# Substitutions in a minibinder against a CC2985 family antidote protein

The target was an addiction module antidote protein of the CC2985 family, from the Rhizobium/Agrobacterium group.

Target sequence: MASSANLGQHLESYVDELVKSGRYNSRSEVLREGVRLVEEREKRLMVLDAALARGLADVEAGRFKPIEEVAARLKAKYAAMAKDGGK

Starting binder: DDDDADTAQWMFFAGVDELVALARLLGDDAAADGLIEYATNLDGSVSFAEAMRFLVSFSRFLRRQLRRQLRRQRRQ

In silico complex, binder last:
Amino acid sequence: MASSANLGQHLESYVDELVKSGRYNSRSEVLREGVRLVEEREKRLMVLDAALARGLADVEAGRFKPIEEVAARLKAKYAAMAKDGGK
Amino acid sequence: DDDDADTAQWMFFAGVDELVALARLLGDDAAADGLIEYATNLDGSVSFAEAMRFLVSFSRFLRRQLRRQLRRQRRQ
């Protein structure tokens, strides 16, 4: 059953459009997927925080390769992504 | 050792990837492209510590942008 959540006019209209278009079976399905996506984003942000903190700690302890090696690897990676459609 | 150096390098790579993805999710392609340009043109004139601190600052910038978008949604 749909909750009593207050989405506001804009989001309620958008949810209705998604269901009417057949992309989702119900309002509840849209809301569950929306919460799942928020959960996934929050997990990615937590992983990002941990990675930056660990990376900085490693660098300050002297645990790193020369920056030129890092830059070269990143350049190759993003050049490859550009060939595959820029993702 | 290489394992420890790989860890720091991996965290930098992961940070760049996630921040580019976040910038694009927020619709700020200029920020995403700018980060890629910065990270791919690093040379010996920038220490690894400076580069990592830049990523931390960039993360804070994007998180502020995310909070701004969420505030707009609440007012609608």
């Amino acid at each position: 059953m749909a909750s009593s959540a207050n989405l506001g006019q804009h989001l309620e209209s958008y949810v209705d459009e998604l269901v009417k278009s057949g992309r989702y079976n119900s309002r509840s399905e849209v809301l569950r997927e929306g919460v799942r996506l928020v959960e996934e984003r929050e997990k990615r942000l937590m992983v990002l925080d941990a990675a930056l903190a660990r990376g900085l700690a490693d660098v300050e302890a002297g645990r790193f390769k020369p920056i030129e090696e890092v830059a070269a690897r990143l350049k190759a990676k993003y050049a490859a992504m550009a060939k595959d459609g820029g993702k | 050792d290489d394992d420890d150096a790989d860890t720091a390098q991996w965290m930098f790579f992961a940070g760049v990837d996630e921040l580019v993805a976040l910038a694009r999710l927020l619709g700020d392609d200029a920020a995403a492209d700018g980060l890629i340009e910065y990270a791919t043109n690093l040379d010996g004139s920038v220490s690894f510590a400076e580069a990592m601190r830049f990523l931390v600052s960039f993360s804070r910038f994007l998180r502020r942008q995310l909070r701004r978008q969420l505030r707009r949604q609440r007012r609608q």

Every structure and every verdict on binding came from computation, not measurement.

## Candidate 1: Ala39 to Trp, Phe48 to Asp, Ser59 to Ile

Changing binder Ala39 to Trp, Phe48 to Asp and Ser59 to Ile gave a predicted loss against the starting design, which remained the baseline. The variant could not be placed reliably, so its contacts were unknown. Phe48, in helix 3, had rested against target Val59, Phe64, Ile67 and Val70. A charge probably suited that hydrophobic patch poorly, although the two enlarged side chains may also have mattered.

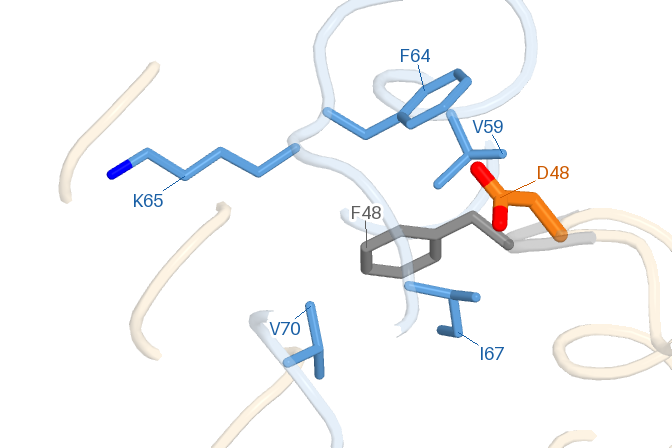
Phe48 to Asp overlaid on the baseline pose, with the old side chain gray, the new one orange, and target Val59, Phe64, Ile67 and Val70 blue. Here and below, any dashes link polar atoms that lie close in one sampled model; a bond that most other predictions lack is treated as absent in the text.

## Candidate 2: Trp10 to Asp

Trp10 to Asp produced a large predicted gain and became the baseline. The tryptophan, in helix 1, had no lasting partner, whereas aspartate formed a salt bridge with target Arg73. Binder Gln9 also gained a hydrogen bond to target Glu69. Trading an idle aromatic ring for a complementary charge plausibly explained the result.

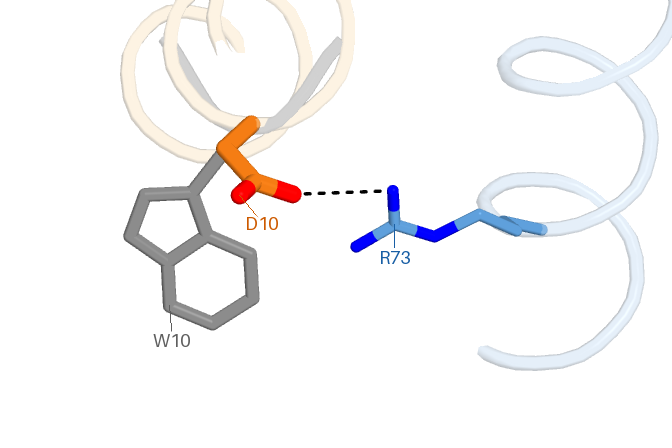
Trp10 to Asp beside target Arg73.

## Candidate 3: Asp6 to Asn, Leu22 to Lys, Ser59 to Ala

Together, Asp6 to Asn, Leu22 to Lys and Ser59 to Ala had a strongly negative predicted effect and were dropped. In helix 1, Asn6 kept only a hydrogen bond to target Lys65 in place of a salt bridge, and Lys22 brought a positive charge near target Arg44. Binder position 59 stayed marginal. Poorer charge matching was a likely cause, though no substitution was isolated.

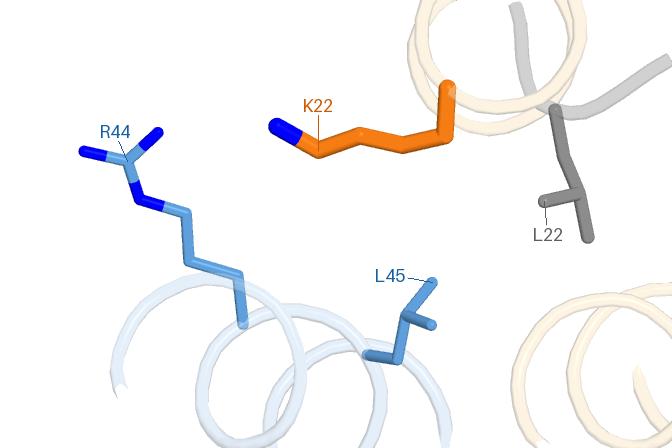
Leu22 to Lys near target Arg44 and Leu45.

## Candidate 4: Asp10 to Met, Leu22 to Lys, Arg63 to Leu

The combination of Asp10 to Met, Leu22 to Lys and Arg63 to Leu badly underperformed the baseline in silico. Met10 lost the bridge to target Arg73. In helix 3, binder Arg63 had paired with target Asp49 and hydrogen-bonded to the backbone of target Leu45; leucine merely lay against target Glu42, Leu45 and Met46. Lys22 also touched that Leu45. The added packing apparently could not replace the polar links.

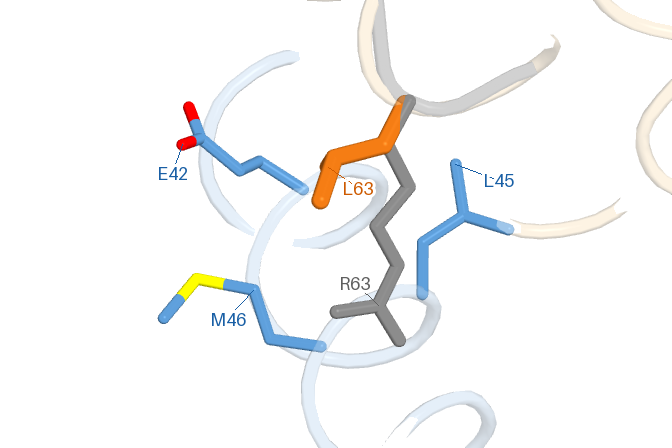
Arg63 to Leu, with the old binder overlaid on the new pose, near target Glu42, Leu45 and Met46.

## Candidate 5: Gly15 to Ile

Gly15 to Ile was predicted to be harmful and was not kept. Glycine in helix 1 had scarcely reached the target, while isoleucine packed against target Ala51 and Leu52. However, binder Met11 lost contact with target Arg54 and Gly55, suggesting that the added bulk displaced a neighbor one helical turn away.

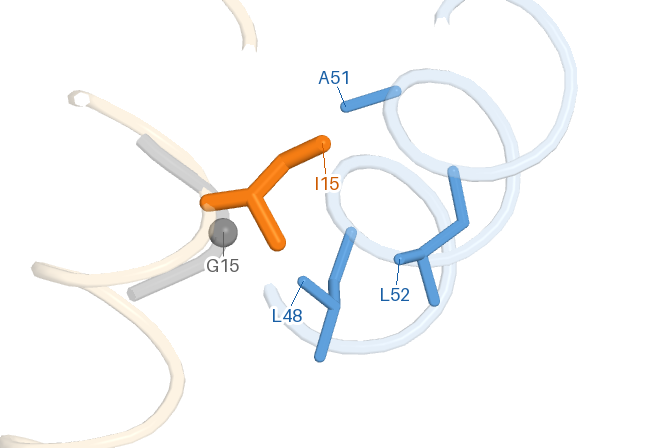
Gly15 to Ile among target Leu48, Ala51 and Leu52.

## Candidate 6: Ala8 to Leu, Ala51 to Ile, Leu55 to Val

Binder substitutions Ala8 to Leu, Ala51 to Ile and Leu55 to Val brought a large predicted loss, leaving the baseline unchanged. Ala8 had sat against target Phe64, binder Ala51 near target Ile67, and Leu55 against target Leu52. Enlarging the alanines may have crowded the interface, but no dependable bound structure emerged to confirm this.

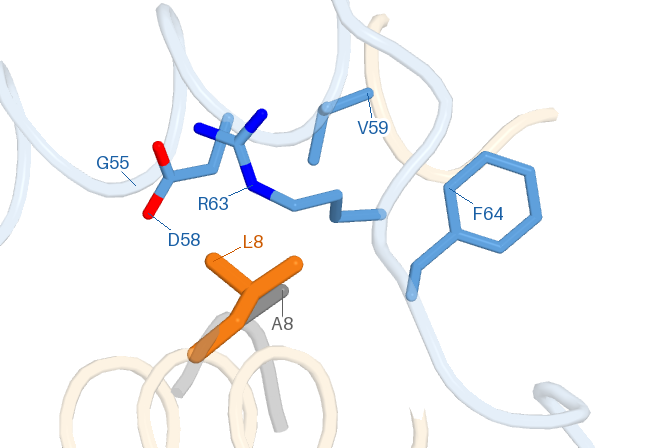
Ala8 to Leu with target Asp58, Val59, Arg63 and Phe64.

## Candidate 7: Met11 to Asn

For Met11 to Asn, the predicted effect was negative, so methionine stayed. It had covered target Ala51, Arg54 and Gly55 from helix 1. Asparagine hydrogen-bonded to target Arg54 and Asp58 but gave up the packing on Ala51 and Gly55. Such bonds compete with water and may not have repaid the lost packing in this setting.

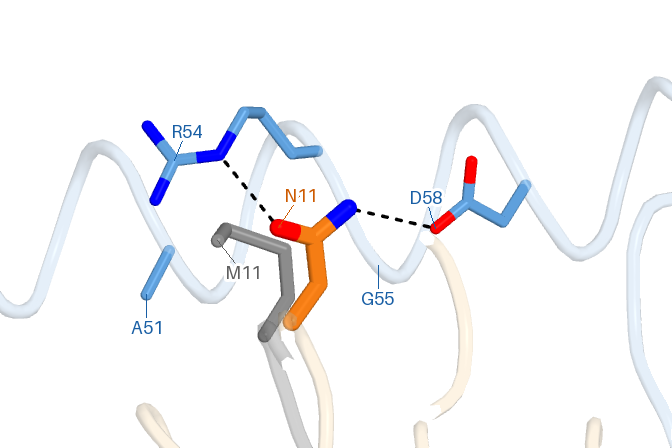
Met11 to Asn facing target Ala51, Arg54, Gly55 and Asp58.

## Candidate 8: Leu25 to Ser

Leu25 to Ser outperformed the baseline in silico and was carried forward with Asp10. This helix 1 leucine had only grazed target Arg41, and serine made no persistent contact. Elsewhere, binder Gln9 gained packing on target Lys65. The contacts offered no clear explanation.

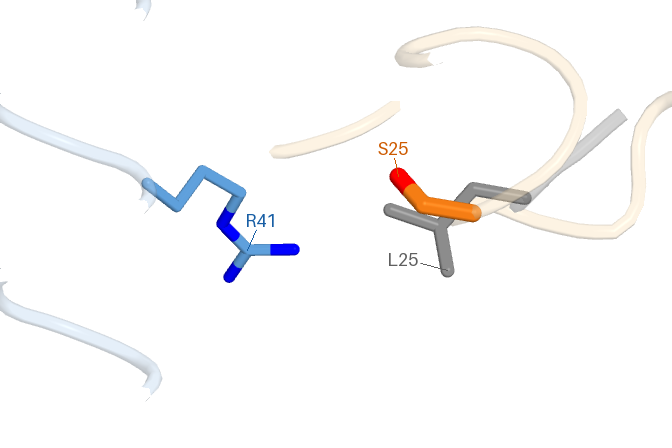
Leu25 to Ser with target Arg41.

## Candidate 9: Met11 to Asn on the Ser25 baseline

Repeated with Ser25 present, Met11 to Asn again gave a predicted loss and was set aside. As before, packing on target Ala51 and Gly55 gave way to hydrogen bonds with target Arg54 and Asp58, apparently an unfavorable trade. The salt bridge from binder Arg53 to target Glu60 also disappeared.

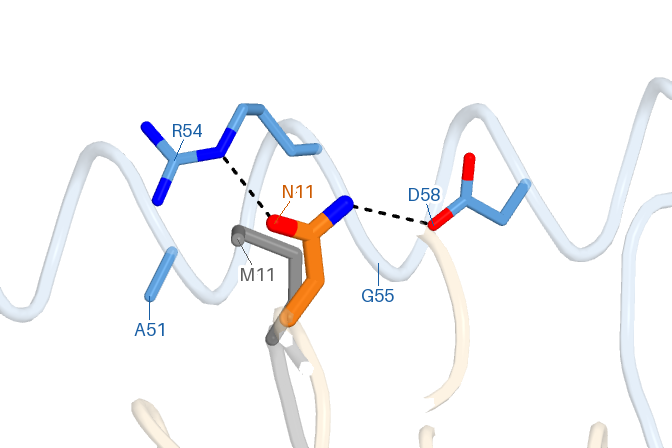
Met11 to Asn alongside target Ala51, Arg54, Gly55 and Asp58.

## Candidate 10: Phe12 to Val, Val20 to Met, Leu42 to Ala

As a set, Phe12 to Val, Val20 to Met and Leu42 to Ala were predicted to be very harmful and were discarded. Val12 retained target Val70 but no longer reached target Leu74. In a binder loop, Ala42 lost leucine's packing on target Ile67, although its backbone hydrogen-bonded to target Lys75. Position 20 stayed against target Tyr78. Thinner hydrophobic coverage was a reasonable explanation.

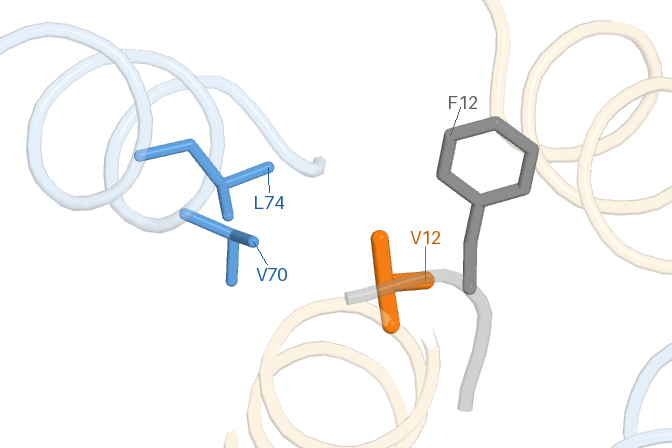
Phe12 to Val opposite target Val70 and Leu74.

## Candidate 11: Met11 to Asn, Phe13 to Ile, Gly15 to Ile

Combining Met11 to Asn, Phe13 to Ile and Gly15 to Ile had a positive predicted effect, and all three entered the baseline. Asn11 now hydrogen-bonded to the backbone of target Ala51 and packed against that residue and target Arg54. Ile15 met target Ala51 and Leu52. Ile13 preserved phenylalanine's contacts with target Val70, Arg73 and Leu74, though not Lys77.

Asn11 and Ile15 had each underperformed alone. Perhaps the shorter residue at 11 accommodated isoleucine, which in turn replaced some of methionine's packing. Ile13 was never tested separately, so the credit could not be divided.

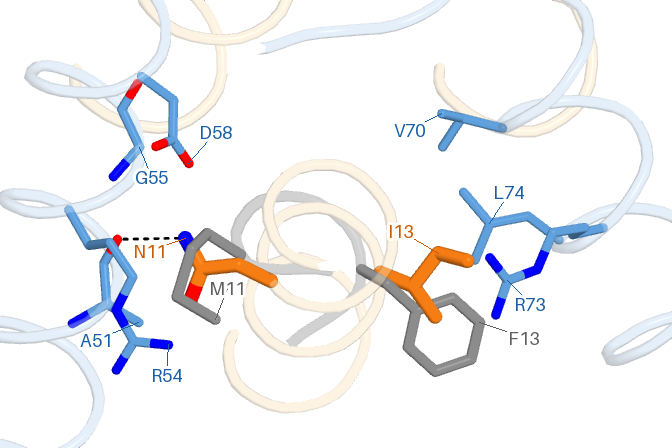
Phe13 to Ile and Met11 to Asn, with target Ala51, Arg54, Val70, Arg73 and Leu74.

## Candidate 12: Asp2 to Gln, Ile15 to Tyr, Phe48 to Tyr

With Asp2 to Gln, Ile15 to Tyr and Phe48 to Tyr, the predicted loss was large, and the baseline held. Tyr15 hydrogen-bonded to the target backbone at Ala51 and Gly55, but binder Asn11 lost its hydrogen bond and packing, possibly through crowding. Tyr48 added contact with target Ile67 while bringing a hydroxyl to a hydrophobic patch, another possible cost. Binder position 2 remained peripheral.

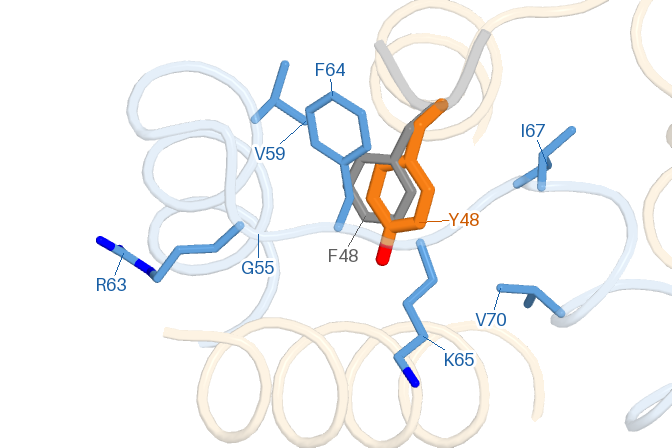
Phe48 to Tyr amid target Val59, Phe64, Ile67 and Val70.

## Candidate 13: Asn11 to Gln

Asn11 to Gln underperformed in silico, so asparagine was retained. Glutamine still touched target Ala51 but lost both the bond to its backbone and the packing on target Arg54. One extra methylene probably carried the amide out of position.

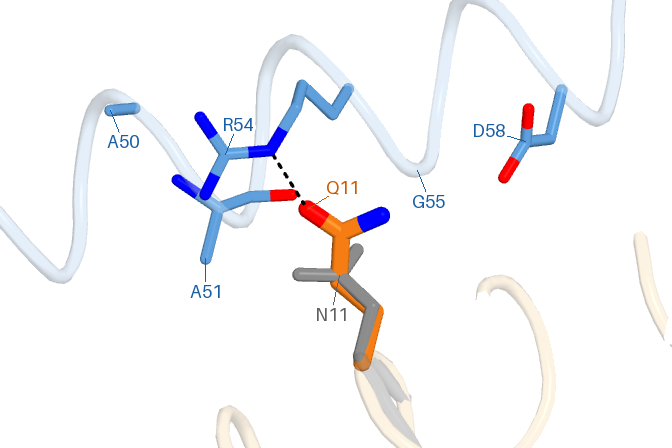
Asn11 to Gln near target Ala51, Arg54 and Asp58.

## Candidate 14: Leu55 to Trp

The predicted effect of Leu55 to Trp was negative, and leucine stayed. In this baseline, either side chain only brushed target Leu52 from helix 3. Meanwhile, binder Ala5, Phe12 and Ala49 lost contact with target Phe64, Ile67 and Val59, respectively. The large ring may have shifted the binder's helices without adding useful contact.

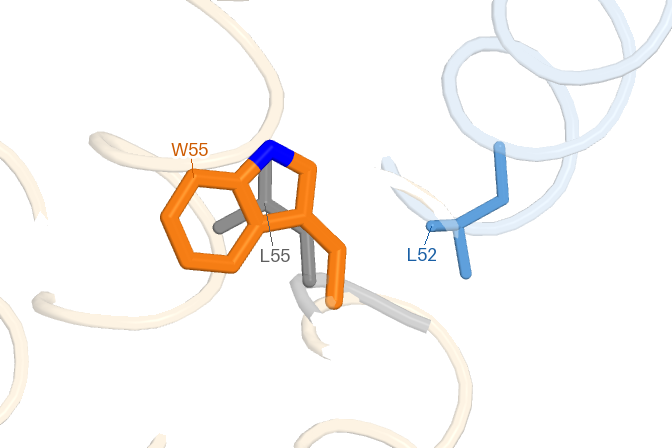
Leu55 to Trp beside target Leu52.

## Candidate 15: Gln9 to Thr

Gln9 to Thr was predicted to be harmless but offered no advantage, so the baseline kept glutamine. Threonine preserved packing on target Val70 and Arg73 while losing the hydrogen bond to that arginine. The bond seemed dispensable, perhaps because binder Asp10 already paired with the same residue.

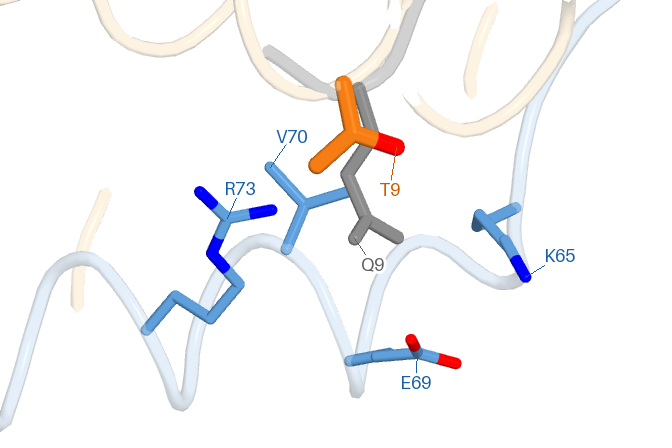
Gln9 to Thr with target Lys65, Glu69, Val70 and Arg73.

## Candidate 16: Ala5 to Trp, Val20 to Phe, Met52 to Val

Ala5 to Trp, Val20 to Phe and Met52 to Val jointly gave a predicted loss and were not adopted. Trp5 added packing on target Val70 and a hydrogen bond to target Glu69, and Phe20 settled against target Tyr78. In helix 3, however, Val52 exchanged target Leu52 and Gly55 for Leu56, while in helix 1 Asn11 lost its hold on target Ala51. These losses may have outweighed the additions.

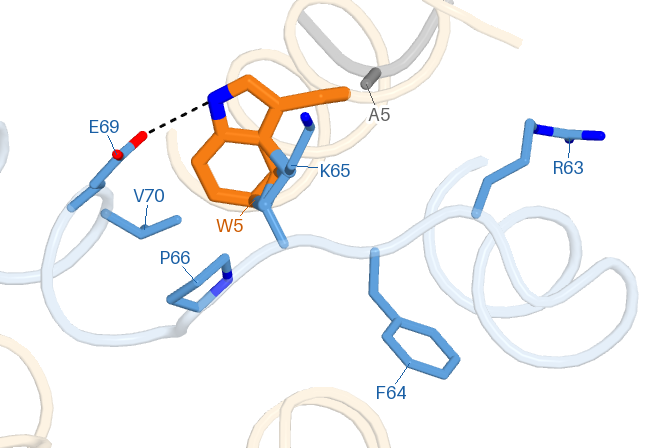
Ala5 to Trp near target Phe64, Lys65, Glu69 and Val70.

## The resulting design

Candidate 11 was the best overall and far outperformed the start in silico. It carried Trp10 to Asp, Met11 to Asn, Phe13 to Ile, Gly15 to Ile and Leu25 to Ser.

Final binder: DDDDADTAQDNFIAIVDELVALARSLGDDAAADGLIEYATNLDGSVSFAEAMRFLVSFSRFLRRQLRRQLRRQRRQ

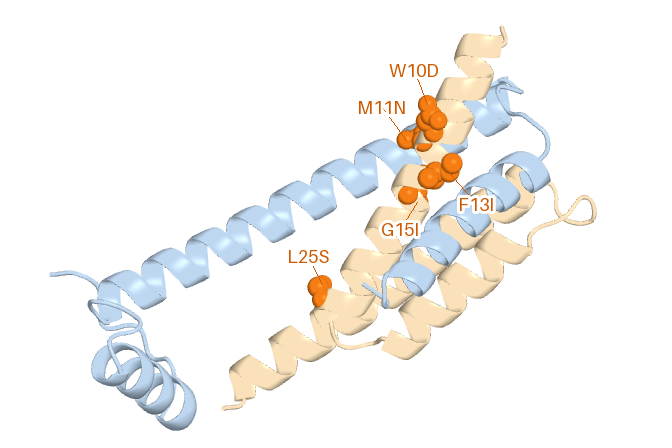
The whole final complex, with the target pale blue, the binder pale orange and side chains that differ from the start as orange spheres.

## What the predictions favored

The predictions favored continuous hydrophobic coverage. Binder Phe12, Ile13, Val16 and Leu42 covered target Ile67, Val70 and Leu74. Binder Phe48 met target Val59 and Phe64, and binder Met52 spanned target Leu52, Gly55 and Val59. Near target Ala51, a short amide at binder position 11 and isoleucine at 15 were favored only in combination, alongside Ile13.

Complementary charges surrounded this core. Binder Asp6, Asp10, Asp17 and Glu18 paired with target Lys65, Arg73, Lys77 and Arg44, respectively, and binder Arg63 with target Asp49. Of these, only Asp10 was tested alone. At the binder's edge, position 25 fared better as serine than as leucine.

Single substitutions argued against glutamine at binder position 11 and tryptophan at 55. Less directly, grouped substitutions argued against lysine at 22, polar groups at 48, more bulk at 8 and 51, tyrosine at 15, smaller side chains at 12, 42 and 52, and removing the charges at 6, 10 and 63.